# Nanobody variants against ribonuclease P protein

The target is the ribonuclease P protein component from Pseudomonadota.

Target sequence: MPKTLKFESLKGNSEFKKILSAKKVSSDLFTIYYANKETAPEINKIHISFVSAKKLGNAVKRNKIRRRLKMAARKAITEIDSFNNKYKYAVFAKSKIYDVDFNKIVQELGYKFGSLK

Starting nanobody, numbered sequentially along the chain: QVQLVESGGGLVQAGGSLRLSCAASGRLSSFYRVGWFRQAQGKEREFVATINLRLSRTYYTNSVKGRFTISRDDATNTVYLQMNSLKPEDTAIYYCAARRTIIGIPFTDPSAYNYWGQGTQVTVSS

The predicted pose of the binder on its target:
């Protein structure tokens, strides 16, 4: 694993509820919610959480989805020049993601993260 | 219009080394990023390594980490790819690519680059 990116999960239920009412971008595989951080970003820390809703399957399936999404996001973020660290993020999986090739997930995440100004 | 010219390819035994050069006809510092891609016969062009010329940061595909090193020399407007411990699967045409600006396309995607060299062949015998 590259050592340069540290993911820090969103803290608590209230932070999640606030980000769900914020801006979003979507693909067939996921939705990315994003909102400005309230404080100045810390160097090399990315505030990001990965969510697989109960409707996506049992706990084993949901954990696999979250792990794949987290790994794909880490790779995608390292592969773009334009990642915006002023935002905090929540990435919600959609059902199609379970059977999709890992590199496709990376590609779509990279394009979506790269598009955020 | 700046052009990129690769050189340094050739035939080498497995375990050997080669250094590829990517010479820019203008100032290298006018580019934001330079990358190396390769294409084996019958396969798609794939990412190898890249350097961000503003930050001097490097990034490598997993199969070449620890064996390949990308570097720059602004005095000669050249980017190098030092390739050590070469394997037969490294056999390919190697292309240098560049772009001038920050864009939202991942730098591992060939479409992120709008300046390309003509390529140099690297052949690694077993």
């Amino acid at each position: 694993m590259p050592k340069t990116l540290k993911f820090e999960s969103l803290k608590g239920n209230s932070e999640f509820k606030k980000i769900l009412s914020a801006k979003k971008v979507s693909s067939d595989l996921f939705t990315i919610y994003y909102a400005n951080k309230e404080t100045a970003p810390e160097i090399n820390k990315i505030h990001i959480s990965f969510v697989s809703a109960k409707k996506l399957g049992n706990a084993v399936k949901r954990n696999k989805i979250r792990r794949r999404l987290k790994m794909a996001a880490r790779k995608a973020i390292t592969e773009i020049d334009s990642f915006n660290n002023k935002y905090k993020y929540a990435v919600f999986a959609k059902s199609k993601i379970y059977d999709v090739d890992f590199n496709k997930i990376v590609q779509e995440l990279g394009y979506k993260f790269g598009s955020l100004k | 219009q700046v052009q990129l010219v690769e050189s340094g390819g050739g035939l080498v035994q497995a375990g050997g080394s080669l250094r590829l050069s990517c010479a820019a006809s203008g100032r290298l510092s006018s580019f934001y990023r330079v990358g190396w891609f390769r294409q084996a016969q019958g396969k798609e062009r794939e990412f190898v390594a890249t350097i961000n010329l503003r930050l001097s940061r490097t990034y490598y595909t997993n199969s070449v980490k620890g064996r390949f090193t990308i570097s720059r020399d602004d005095a000669t407007n050249t980017v190098y790819l030092q390739m050590n411990s070469l394997k037969p699967e490294d056999t390919a045409i190697y292309y240098c690519a560049a772009r001038r600006t920050i864009i939202g396309i991942p730098f591992t995607d060939p479409s992120a680059y709008n300046y390309w060299g003509q390529g140099t062949q690297v052949t690694v015998s077993s």

All structures and rankings here are computed predictions, untested by experiment.

## Variant 1

Binder N52 in CDR2 grazes target D81. In CDR3, I103 grazes target S82, and G104 lies loosely against target I80, S82, G110, Y111 and G114. How do N52→P, I103→Y and G104→K fare together?

Result: The variant ranks far lower, with no reliable binding pose, so the start remains the working design. Proline may distort CDR2, or the larger side chains may crowd CDR3, but their effects cannot be separated.

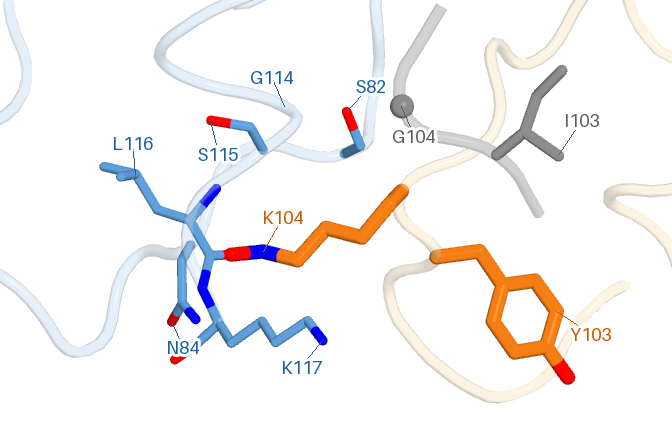
G104→K and I103→Y near target S82, N84 and G114 to K117, with old side chains gray, new ones orange and target residues blue. Dashes in these pictures mark polar contacts in a single prediction; only those that persist from model to model count as bonds in the text.

## Variant 2

What happens when G104→P alone stiffens that lightly touching part of CDR3?

Result: It ranks lower and is dropped. The proline rests against target G114 and S115, but its rigidity may suit the surrounding loop poorly.

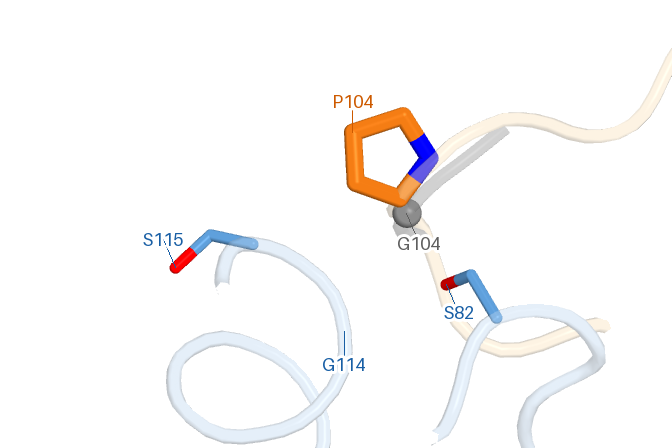
G104→P beside target S82, G114 and S115.

## Variant 3

Binder R33 in CDR1 forms a salt bridge with target D81, Y59 in CDR2 contacts and hydrogen-bonds to target E79, and S111 in CDR3 brushes target Y111. What do R33→K, Y59→T and S111→L do?

Result: The design falls far lower and cannot be placed confidently. Lysine keeps the charge but lacks arginine's broad hydrogen-bonding group, and threonine has much less reach than tyrosine. Either could matter, as could the leucine.

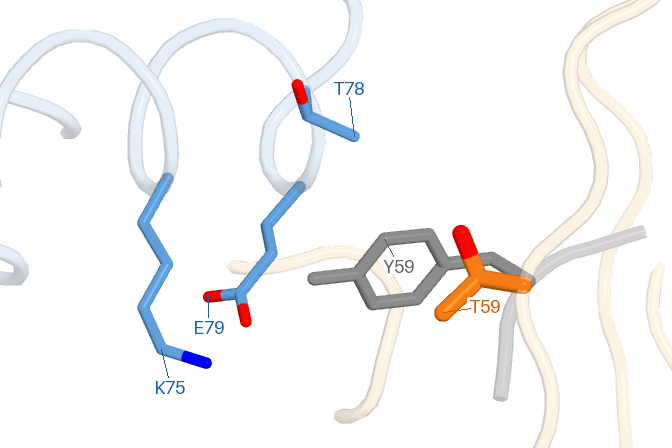
Y59→T near target K75, T78 and E79.

## Variant 4

Binder Y32 in CDR1 leans on target D81. In CDR3, P106 sits against target E79, I80, G110 and Y111, while T108 hydrogen-bonds to that E79. What follows from Y32→F, P106→A and T108→L?

Result: This combination ranks far lower, without a dependable pose. It removes two hydroxyls near acidic target residues and shrinks a well-surrounded side chain, so several causes are plausible.

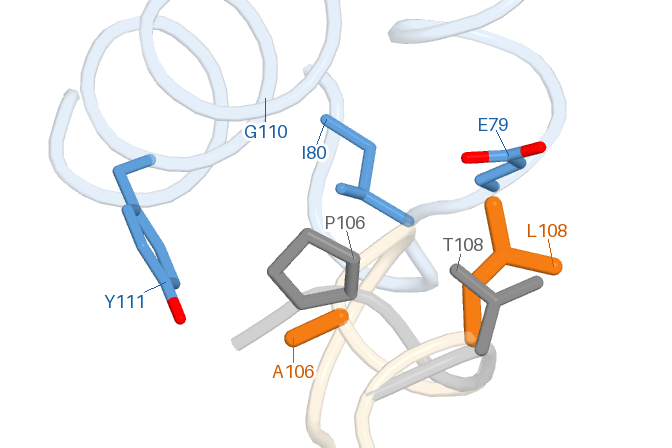
P106→A and T108→L, overlaid on the working design's pose, with target E79, I80, G110 and Y111.

## Variant 5

Binder F107 lies against target T78, E79 and I80, and forms a backbone-to-backbone hydrogen bond with E79. How does F107→Q compare?

Result: Far lower, with no convincing pose. Glutamine has the same backbone groups, so the loss probably stems from trading a flat, nonpolar ring for a flexible, polar chain.

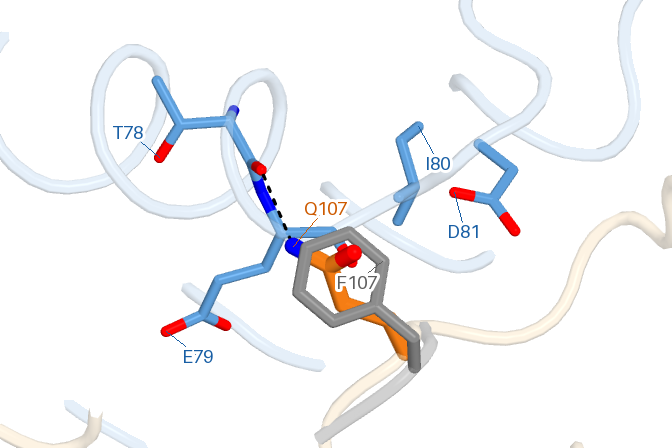
F107→Q beside target T78, E79, I80 and D81.

## Variant 6

Binder P106 meets target E79, I80, G110 and Y111. What is the effect of P106→D?

Result: The pose becomes uncertain and the variant ranks far lower. Aspartate would put a negative charge beside the target's acidic E79 and nonpolar I80, probably a poor match for both.

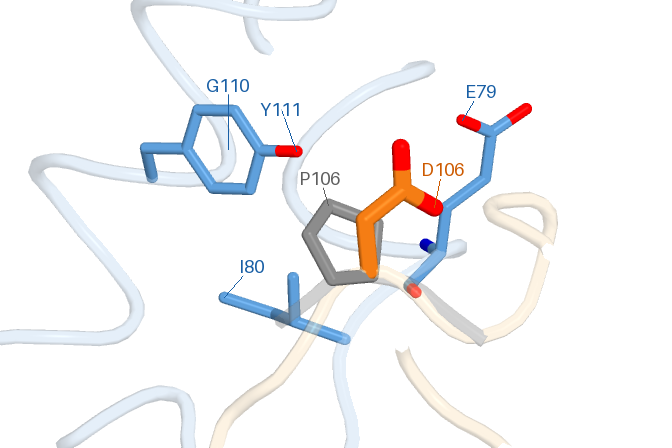
P106→D, overlaid on the working design's pose, with target E79, I80, G110 and Y111.

## Variant 7

Binder I102 in CDR3 rests on target D81 and S82. What does its isomer do, in I102→L?

Result: It ranks far lower, and no firm pose emerges. Isoleucine's branch next to the backbone may help shape the loop, though the contacts do not explain so large a drop.

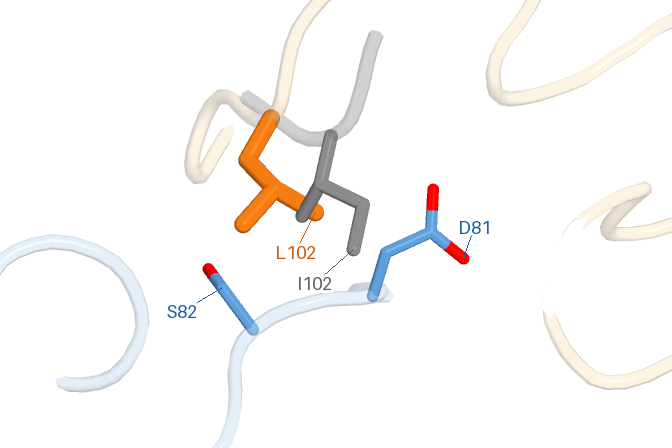
I102→L beside target D81 and S82.

## Variant 8

Binder P106, F107 and T108 all touch target E79, the last two through hydrogen bonds. How does the stretch respond to P106→D, F107→P and T108→D?

Result: The variant ranks far lower and lacks a trustworthy pose. P106→D does comparable harm alone. The others may add to it, since proline has no backbone NH to donate and a second aspartate could repel target E79.

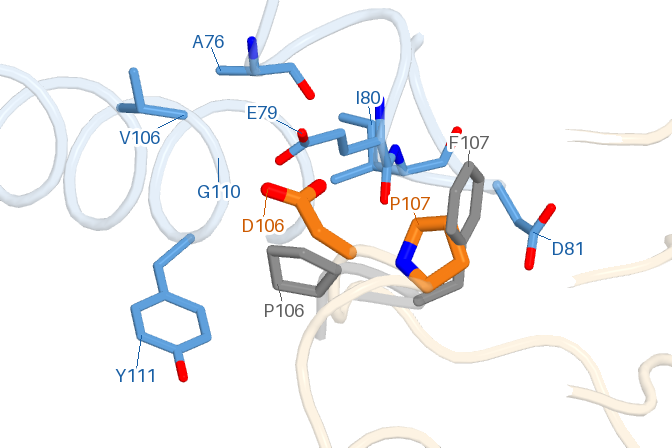
P106→D and F107→P, overlaid on the working design's pose, with target A76, E79, I80, D81, V106, G110 and Y111.

## Variant 9

F107→M changes the binder's ring against target T78, E79 and I80 to a flexible, nonpolar chain. Where does it rank?

Result: Far lower, with its placement unresolved. Taken with the glutamine variant, this suggests that the position depends on the ring's shape as well as any nonpolar character.

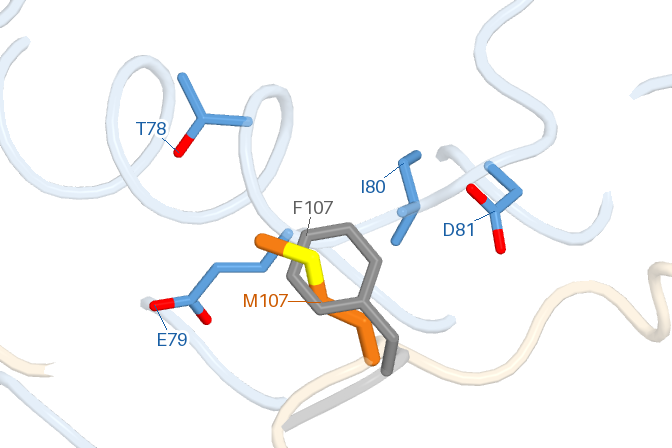
F107→M, overlaid on the working design's pose, with target T78, E79, I80 and D81.

## Variant 10

Binder I105 in CDR3 lies against target Y111. What comes of I105→L?

Result: This too ranks far lower, with no reliable pose, leaving the start as the working design. As at binder position 102, branching may matter, but the one contact does not account for the loss.

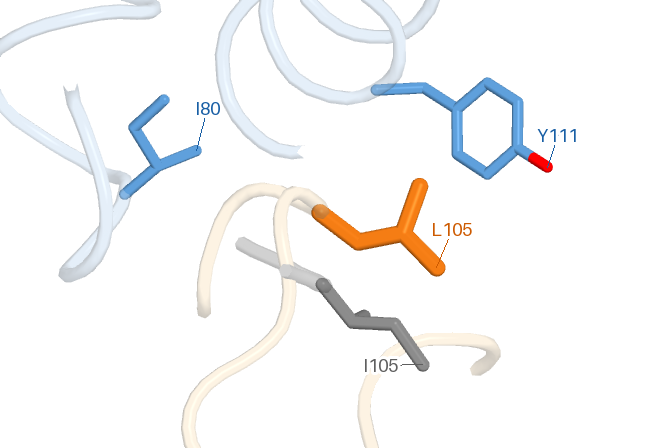
I105→L beside target I80 and Y111.

## Variant 11

Binder I103 and G104 touch the target only lightly, while P106 sits against target E79, I80, G110 and Y111. How do I103→R, G104→P and P106→F fare together?

Result: The variant ranks higher and becomes the working design. Binder R103 only grazes target S82, P104 rests on target G114, and F106 spreads across target A76, E79, I80, V106, Q107 and G110. Binder D109 loses its hydrogen bond to target Y111.

The broader nonpolar contact may help, but no one replacement can take the credit. Since G104→P alone ranks lower, its neighbours either offset its cost or change how it fits.

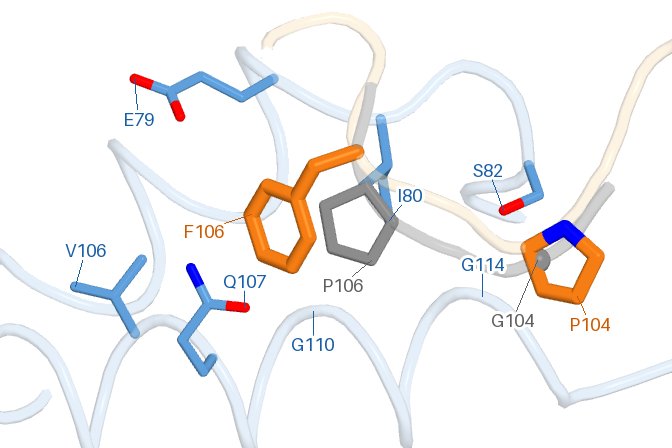
P106→F and G104→P with target E79, I80, S82, V106, Q107, G110 and G114.

## Variant 12

Binder P104 now rests on target G114. What does P104→Y do?

Result: It ranks lower, so proline stays. The tyrosine reaches target S82, G114 and K117, but binder I102 loses contact with target D81. The bulky ring may shift the loop enough to outweigh its added contacts.

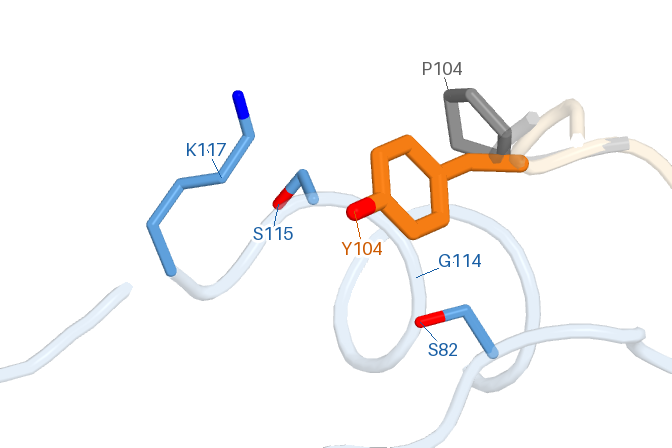
P104→Y with target S82, G114, S115 and K117.

## Variant 13

Binder R99 in CDR3 forms a salt bridge with target D81 in the starting design, but has no steady target contact in the working design. How does R99→Y compare?

Result: The tyrosine ranks higher and is carried forward. It hydrogen-bonds to target D81, probably because its stiffer side chain presents a donor where the flexible arginine no longer settles.

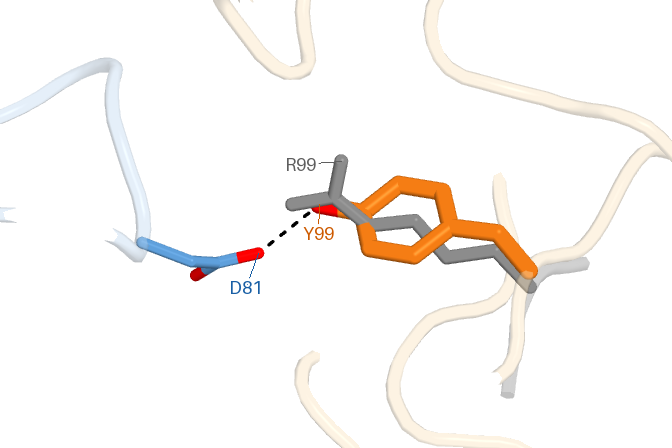
R99→Y beside target D81.

## Variant 14

Binder F106 covers target A76, E79, I80, V106, Q107 and G110. What happens with F106→N?

Result: The design ranks far lower, and the replacement is discarded. Asparagine keeps only target E79 and I80, while binder P104 gains contact with target Y111. A polar amide is probably costly to bury against target I80, echoing the aspartate tried here.

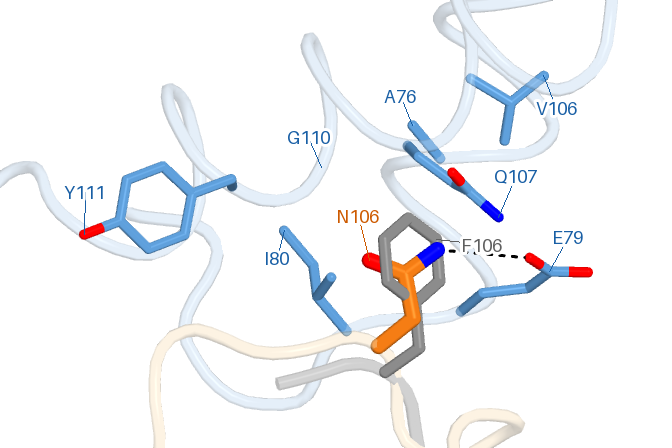
F106→N with target A76, E79, I80, V106, Q107, G110 and Y111.

## Variant 15

Starting again from binder F106 and its broad contact around target E79 and I80, what does F106→L do?

Result: Leucine ranks higher and joins the working design. It touches only target E79 and I80, and binder P104 gains target Y111, just as with asparagine. The contact partners therefore cannot explain the difference. Leucine is likely easier to bury than asparagine and may fit more comfortably than phenylalanine.

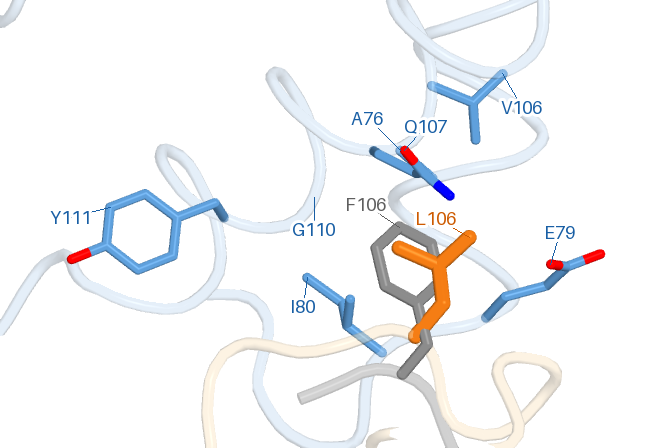
F106→L with target A76, E79, I80, V106, Q107, G110 and Y111.

## The final design

Variant 15 is the best overall, carrying R99→Y, I103→R, G104→P and P106→L. It ranks far higher than the start, with a confidently predicted interface.

Final sequence: QVQLVESGGGLVQAGGSLRLSCAASGRLSSFYRVGWFRQAQGKEREFVATINLRLSRTYYTNSVKGRFTISRDDATNTVYLQMNSLKPEDTAIYYCAAYRTIRPILFTDPSAYNYWGQGTQVTVSS

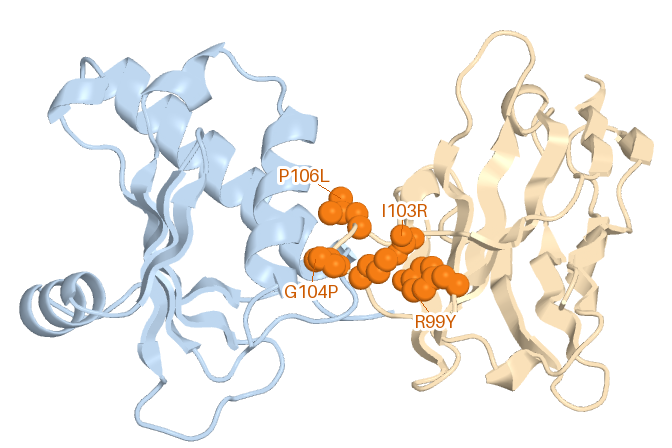
The final complex, with the target pale blue, the binder pale orange and side chains that differ from the start as orange spheres.

## What this target wants from a binder

The predictions favor a binder centred on target E79, I80 and D81, where a helix gives way to a loop. Target E79 takes hydrogen bonds from binder Y59, T108 and the backbone of F107. Target D81 forms a salt bridge with binder R33 and a hydrogen bond with Y99, with Y32 and I102 resting against it. Binder Y32, R33, Y59 and T108 are changed only in combinations, so their individual importance is uncertain.

Against target I80, the predictions favor nonpolar side chains: leucine at binder position 106 and phenylalanine at 107. Binder P104 meets target Y111 and G114 on a nearby helix, but proline is favored only alongside the changes at 103 and 106.

The replacements to avoid, by these predictions, are aspartate or asparagine at binder position 106, glutamine or methionine at 107, tyrosine at 104, and leucine for isoleucine at 102 or 105. Suitable shape and polarity appear to matter more than touching additional target residues.